# Mutational analysis of a nanobody designed against venom peptide HsVx1

The target is venom peptide HsVx1 isoform X2, from *Monomorium pharaonis*.

Target sequence: MKSYVYAILFLVYGLAHFATQVQGNCQWGEQIISVGSYNLLSCKLLTCHLGGITTVKECPSLTCSTDEVFVGYTNNAGSEFPDCCPQALCRKRN

Starting nanobody, numbered sequentially along the chain: DVQLQESGGGLVQAGGSLRLSCAASGSEPDILGFGWWRQAPGKEREFVARIKAQYALHLADSVKGRFTISIDSAENTLALQMNRLKPEDTAVYYCFASGANTYWGQGTQVTVSS

Folding the sequences together gives this model.
Amino acid sequence: MKSYVYAILFLVYGLAHFATQVQGNCQWGEQIISVGSYNLLSCKLLTCHLGGITTVKECPSLTCSTDEVFVGYTNNAGSEFPDCCPQALCRKRN
Amino acid sequence: DVQLQESGGGLVQAGGSLRLSCAASGSEPDILGFGWWRQAPGKEREFVARIKAQYALHLADSVKGRFTISIDSAENTLALQMNRLKPEDTAVYYCFASGANTYWGQGTQVTVSS
């Protein structure tokens, strides 16, 4: 009888632990976020994946061709990632 | 760590307007959203407004139609436009930023005289 009690308690503890992980929550710093994607400020995308793994995507680096000079950026504020990413404005050298 | 700097507080007559700003700086720039809380003398802190990067807005019922919240994502700054101010809006206004952790400013005083 006592061996069954320990086995039952072990199974209940394991199932509770497994069920928590199956819910797909991610720990992000002090926050708990659910599976899904979240737009961050500065045009980045935070994703909580099943299994509790987080990733952050950033806009690509901006460069001009070697025959060009940088003159500015587009302003795409208000759009979602990646459409919010700025694009380099370039002008050819004389 | 994120540091928050509020500005724009002051004294204004009832019916007037103020624009509060909150700038974020520091080593953890990834912010999910911003918001404002306020605390009047002798009262508990109360929620005023929140905005997330996906433009999910939430304003307290007491300020809807009078206050507007916005973000400049390029500058990581938050603004609170306060119109038709009432004496009951008198409080210390605290900016907060929601990132991996929650960050608070030191507060800016808003005083609305009748």

All structures and changes in binding described here are computed, and none has been measured.

## 1. A100Y

Ala100, in the binder's CDR3, rests against target Trp28 and forms a main-chain hydrogen bond with target Glu30. Compared with the starting design, the A100Y variant is predicted to bind better, and it becomes the incumbent.

Tyr100 keeps both interactions and also reaches target Gly29. Its ring probably covers more of the surface beside the tryptophan than a methyl group can. Elsewhere, binder Asp30 and Thr102 gain hydrogen bonds to target Ser42 and Gln31 respectively, while binder Ala53 and Ser98 each lose an interaction.

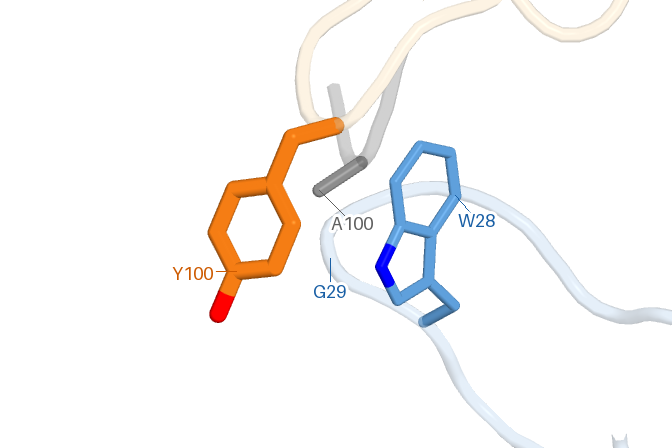
A100Y beside target Trp28 and Gly29, with the old side chain in gray, the new one in orange and target residues in blue. Only one of the repeated predictions is pictured each time, with dashes for its possible hydrogen bonds; the text goes by what most predictions agree on, which may be fewer bonds.

## 2. Y100I and T102R

This design replaces binder Tyr100 together with Thr102, which hydrogen-bonds to target Glu30 and Gln31. Modelled binding falls far below that of the incumbent, which is retained.

No reliable pose emerges. Isoleucine lacks the flat ring, and arginine may be too long to reproduce threonine's close hydrogen bonds, but the two effects cannot be separated.

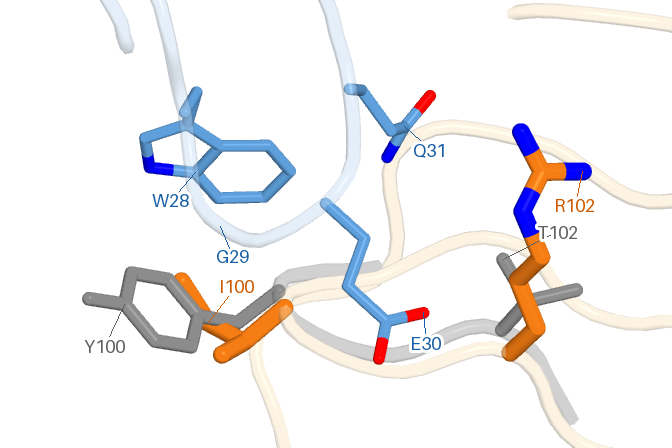
Y100I and T102R with target Trp28, Gly29, Glu30 and Gln31.

## 3. D30F and Y100G

Binder Asp30, in CDR1, forms a salt bridge with target Lys44, hydrogen-bonds to Ser42 and lies against Trp28 and Leu40. It is mutated along with Tyr100. The pair seems to hurt predicted binding severely and is discarded.

The complex cannot be modelled with confidence. Phenylalanine offers neither charge nor side-chain hydrogen bonds, and glycine has no side chain to lay against target Trp28, so both loops plausibly lose their hold.

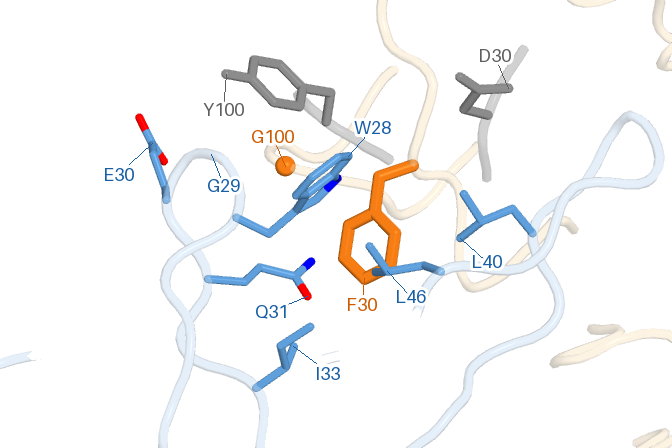
D30F and Y100G among target residues including Trp28, Gly29 and Leu40.

## 4. P29T and I31F

In CDR1, the backbone of Pro29 hydrogen-bonds to target Ser42, while Ile31 meets target Leu41 through both side chain and main chain. The sequence containing P29T and I31F is predicted to bind more tightly, and both mutations enter the incumbent.

Phe31 preserves both interactions with Leu41, whereas Thr29 only grazes Ser42. In CDR2, Gln54 and Tyr55 now lean on target Glu80 and Gly78 respectively, and binder Asp30 leaves Trp28. A larger hydrophobic face against the leucine may help, as may a loop freed from proline's constraint.

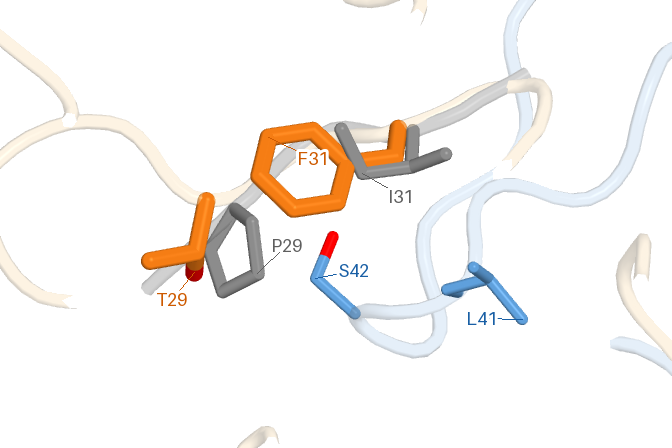
I31F and P29T next to target Leu41 and Ser42.

## 5. G99L and Y100D

Binder Gly99 hydrogen-bonds through its backbone to target Gln31, and its neighbour Tyr100 covers Trp28 and Gly29. G99L with Y100D appears to impair computed binding greatly, leaving the incumbent unchanged.

With no dependable pose, the cause is conjectural. Leucine may crowd a close backbone approach, and aspartate would put a negative charge near target Glu30.

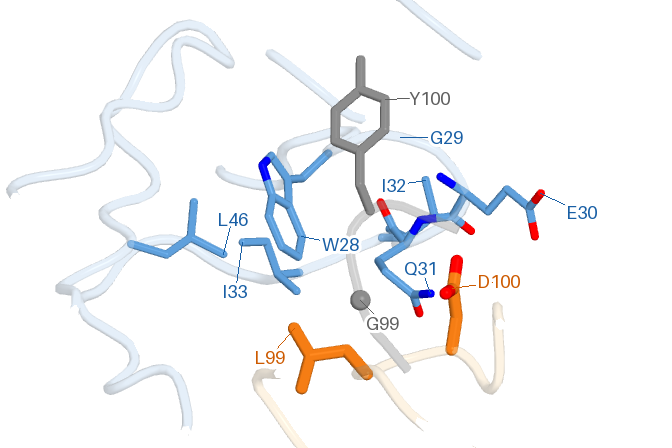
G99L and Y100D superposed on the earlier design's pose, near target Trp28, Glu30 and Gln31.

## 6. D30S and Y55K

Binder Asp30 engages target Leu40, Ser42 and Lys44, and Tyr55 rests on target Gly78. Set against the incumbent, the D30S/Y55K variant is predicted to bind far worse and is rejected.

Ser30 still touches Leu40 and hydrogen-bonds to Lys44, but the salt bridge and the bond to Ser42 are gone. Lys55 finds no stable partner. A neutral hydroxyl may be a poor substitute for the carboxylate, although the CDR2 mutation could also contribute.

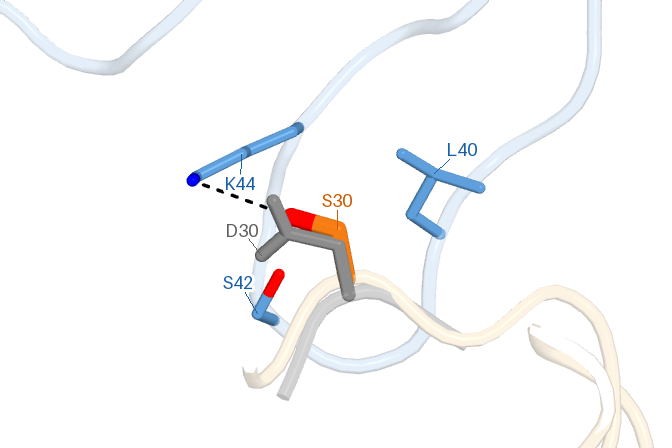
D30S with target Leu40, Ser42 and Lys44.

## 7. E28G, F34I, Y55K and G99F

Binder Glu28 has no persistent contact, while Phe34, Tyr55 and Gly99 meet target Leu41, Gly78 and Gln31 respectively. After all four are mutated, modelled binding moves sharply downward, and the incumbent stands.

The variant has no credible placement on the target. A bulky ring at position 99 is one suspect, but changes in all three loops prevent attribution.

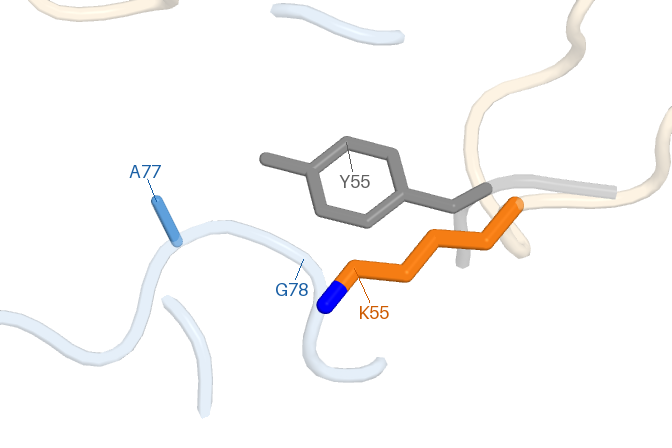
Y55K superposed on the earlier design's pose, beside target Ala77 and Gly78.

## 8. T29F, Q54G, Y100S and N101R

Binder Thr29 brushes target Ser42, Gln54 contacts Glu80, Tyr100 covers Trp28 and Gly29, and Asn101 lies against Glu30. These four mutations seem to hurt predicted binding and are not kept.

Several interactions are nevertheless gained. Phe29 touches target Leu41 and pairs with the Ser42 backbone, Gly54 and Tyr55 bond to the Gly78 backbone, and Arg101 forms a salt bridge with Glu30. However, Ser100 no longer reaches Gly29, binder Thr102 loses its bonds to Glu30, and binder Leu32 leaves Gln31. These losses apparently outweigh the additions.

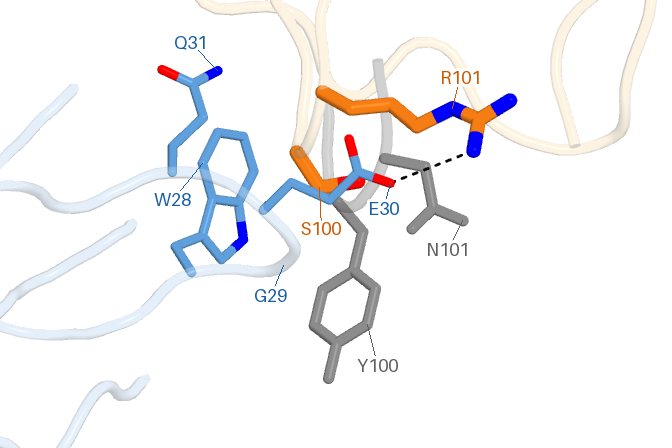
Y100S and N101R with target Trp28, Gly29, Glu30 and Gln31.

## 9. D30S, L32I, S98G and Y100S

Binder Leu32 sits among target Trp28, Gln31, Tyr38 and Leu40, and Ser98 is only marginally in contact with Gln31. Both change alongside Asp30, the partner of target Lys44, and Tyr100. The resulting sequence is expected to bind much more loosely than the incumbent and is dropped.

Its pose is uncertain. Removing the salt bridge and the tyrosine ring together could suffice to explain this, leaving the roles of the other mutations unknown.

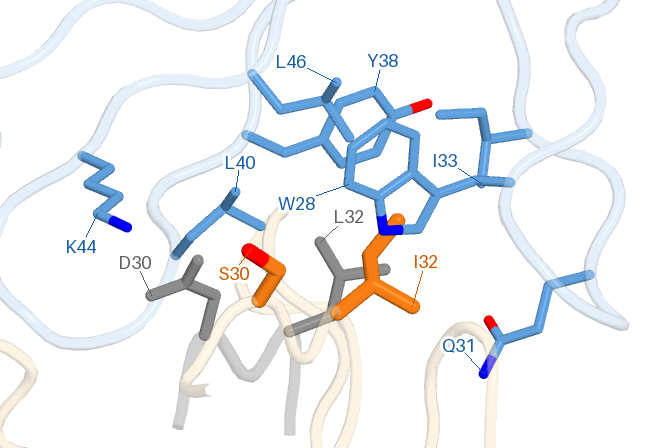
L32I and D30S near target Trp28, Tyr38, Leu40 and Lys44.

## 10. G99D

Here only binder Gly99, with its backbone bond to target Gln31, is mutated. G99D appears to impair predicted binding severely, so glycine stays.

This single change is enough to abolish a trustworthy pose. Since designs carrying leucine or phenylalanine here behave likewise, charge is unlikely to be the whole explanation. The position may lack room for a side chain, or require a backbone conformation that favors glycine.

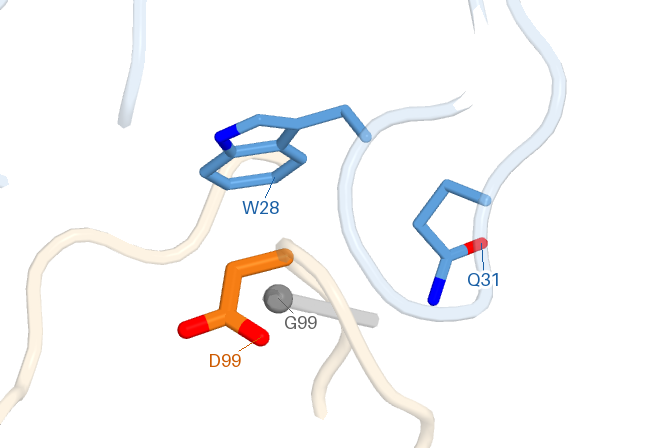
G99D superposed on the earlier design's pose, with target Trp28 and Gln31.

## 11. D30A

D30A removes the binder carboxylate that bonds to target Ser42 and Lys44, beside Leu40. The variant's computed binding is judged far worse than the incumbent's, and aspartate is retained.

Ala30 merely skims target Trp28, Leu40, Ser42 and Lys44, and binder Thr102 loses its bond to Gln31. This isolated mutation suggests that the aspartate's polar interactions anchor CDR1, consistent with the earlier serine and phenylalanine designs.

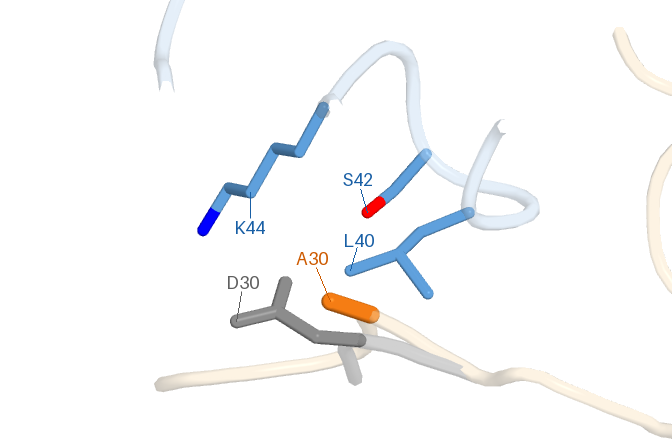
D30A beside target Leu40, Ser42 and Lys44.

## 12. L32I, G33E, Q54G and Y100S

Binder Leu32 contacts target Trp28, Gln31, Tyr38 and Leu40, and Gly33 lightly touches Leu41. Gln54 meets target Glu80, and Tyr100 meets Trp28 and Gly29. According to the model, these mutations lower binding greatly, and none is adopted.

Ile32 keeps only Trp28 and Tyr38, perhaps because its earlier branching fits less well. Glu33 remains marginal, Gly54 bonds to the target Gly78 backbone, and Ser100 loses Gly29. Binder Ser98 gains a bond to Gln31, but Thr102 loses all its hydrogen bonds to the target, suggesting a loosened CDR3.

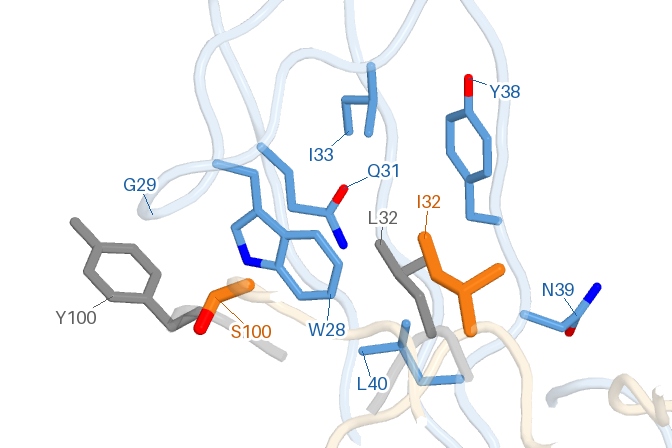
L32I and Y100S among target Trp28, Gly29, Gln31, Tyr38 and Leu40.

## 13. N101Y

Binder Asn101 lies against target Glu30. N101Y seems about neutral for predicted binding, so the incumbent keeps its asparagine.

Tyr101 touches the same glutamate and finds no further partner, which suggests that the position tolerates a ring without profiting from it. In CDR1, Thr29 gains a backbone bond to target Ser42, while Asp30 leaves Leu40.

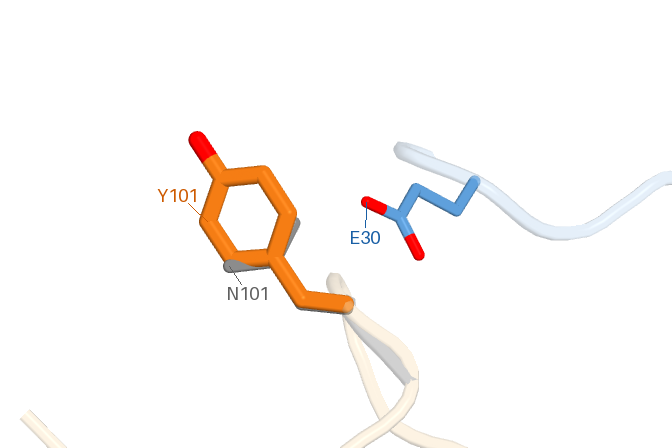
N101Y next to target Glu30.

## 14. S98I, G99A, Y100T and T102P

These mutations rewrite the CDR3 stretch that faces target Trp28 through Gln31, including the hydrogen-bonding residues Gly99 and Thr102. The new sequence is predicted to bind far more weakly and does not displace the incumbent.

No convincing complex is obtained. Proline lacks an amide hydrogen, alanine adds a side chain at position 99, and threonine removes the ring at 100. Any of these could disrupt the loop.

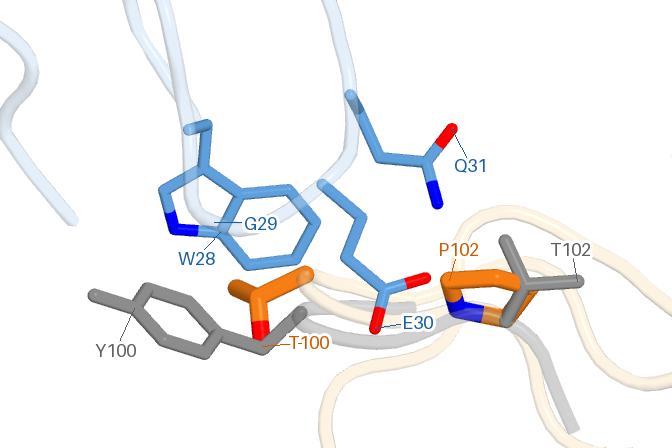
Y100T and T102P superposed on the earlier design's pose, with target Trp28, Gly29, Glu30 and Gln31.

## 15. Y55T and T102L

Binder Tyr55 rests on target Gly78, while Thr102 hydrogen-bonds to Glu30 and Gln31. Y55T with T102L appears to weaken modelled binding greatly, and neither is carried forward.

Thr55 hardly reaches Gly78. Leu102 touches Gln31 but makes none of threonine's hydrogen bonds, and binder Leu32 also loses Gln31. A hydrophobic side chain probably suits this polar patch poorly, although its effect is not isolated.

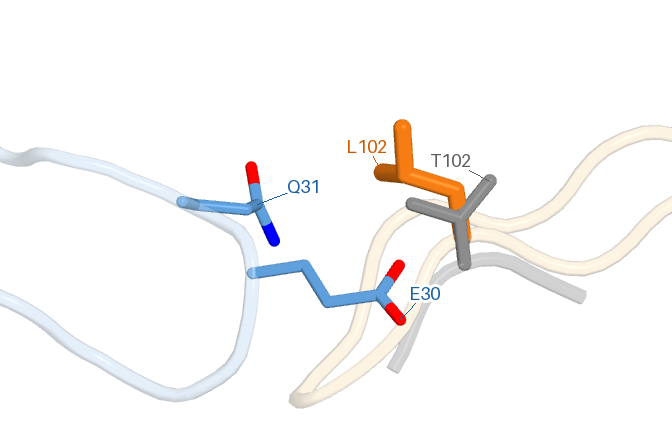
T102L with target Glu30 and Gln31.

## 16. F31V, L32V, A53T and Q54N

Binder Phe31 holds target Leu41, and Leu32 contacts Trp28, Gln31, Tyr38 and Leu40. In CDR2, Ala53 and Gln54 touch target Asn39 and Glu80. Predicted binding of this variant is judged far worse, and the incumbent remains.

Val31 touches Leu41 but loses the main-chain bond, and Val32 loses Gln31. Thr53 adds a bond to the Asn39 backbone, Asn54 shifts to Tyr38, and binder Tyr55 leaves Gly78. The smaller valines may underfill the hydrophobic part of the interface.

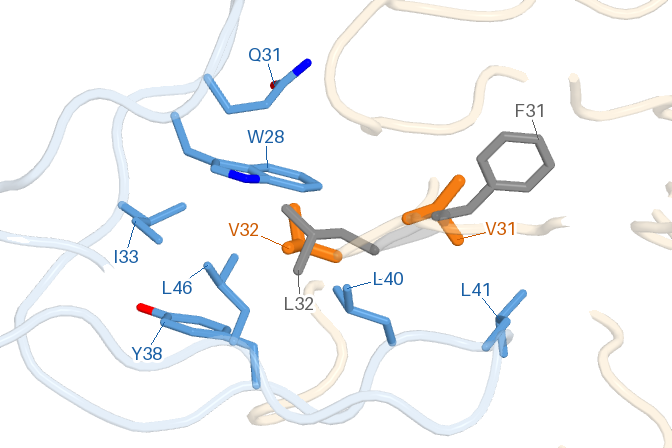
L32V and F31V among target Trp28, Tyr38, Leu40 and Leu41.

## 17. Y100E and N101R

Binder Tyr100 covers target Trp28 and Gly29 and pairs with the backbone of Glu30, which Asn101 also touches. With both mutated, computed binding moves steeply downward, so the pair is rejected.

Glu100 and Arg101 retain their predecessors' contacts, with no added salt bridge. Binder Thr102 loses its bonds to Glu30 and Leu32 leaves Gln31, as in design 8, which also carries Arg101. The arginine may disturb its neighbours, or glutamate may poorly replace a ring beside an acidic target residue.

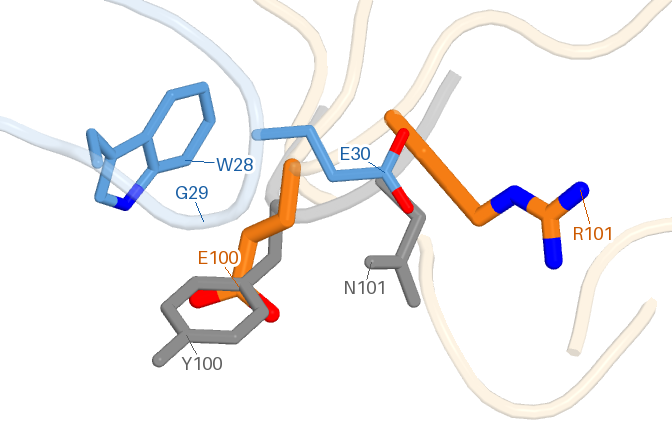
Y100E and N101R with target Trp28, Gly29 and Glu30.

## 18. F34W, Y55D, S98D and N101Y

Binder Phe34 contacts target Leu41, Tyr55 rests on Gly78, Ser98 grazes Gln31, and Asn101 touches Glu30. Together these mutations seem to help predicted binding, and all four enter the incumbent.

Trp34 and Tyr101 keep the same partners, Asp98 remains peripheral, and Asp55 has no lasting contact. Binder Asp30 leaves Leu40, and Thr102 loses one bond to Glu30. The contacts do not explain the gain. Tryptophan may cover Leu41 more fully, but only N101Y has been examined alone, and it is about neutral.

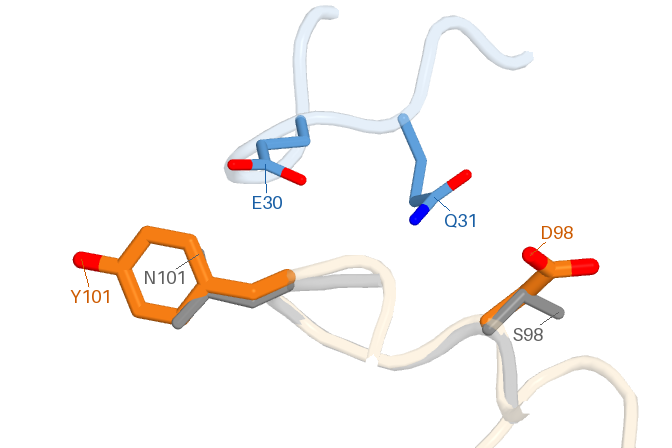
N101Y and S98D beside target Glu30 and Gln31.

## What the predictions favor

The best design overall is design 18, which carries P29T, I31F, F34W, Y55D, S98D, A100Y and N101Y. It is predicted to bind far better than the starting nanobody, with moderate confidence in the interface.

Final sequence: DVQLQESGGGLVQAGGSLRLSCAASGSETDFLGWGWWRQAPGKEREFVARIKAQDALHLADSVKGRFTISIDSAENTLALQMNRLKPEDTAVYYCFADGYYTYWGQGTQVTVSS

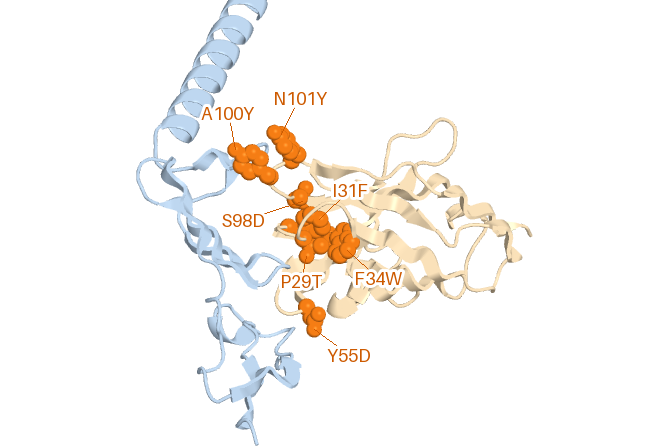
The final complex, with the target in pale blue, the binder in pale orange and side chains that differ from the start as orange spheres.

In CDR1, the predictions favor an aspartate at position 30 to engage target Ser42 and Lys44, with binder Glu28 adding a second salt bridge to that lysine in the final model. They favor large hydrophobic side chains around target Leu41, supplied by Phe31, Trp34 and framework Ile71, and leucine at 32 against Trp28, Tyr38 and Leu40. Main-chain bonds from binder positions 29 and 31 complete this patch.

In CDR3, they favor glycine at 99, tyrosine at 100 against target Trp28 and Gly29, and threonine at 102 to hydrogen-bond with Glu30 and Gln31. Position 101 accepts asparagine or tyrosine, and binder positions 55 and 98 can carry aspartate with little or no target contact.

The changes to avoid are removing the charge at 30 and adding a side chain at 99, each supported by a single mutation. Combined mutations also argue, less directly, against shrinking the residues at 31 and 32, giving up the ring at 100 or replacing Thr102. Designs that gain new polar contacts while disturbing these positions are still predicted to bind worse.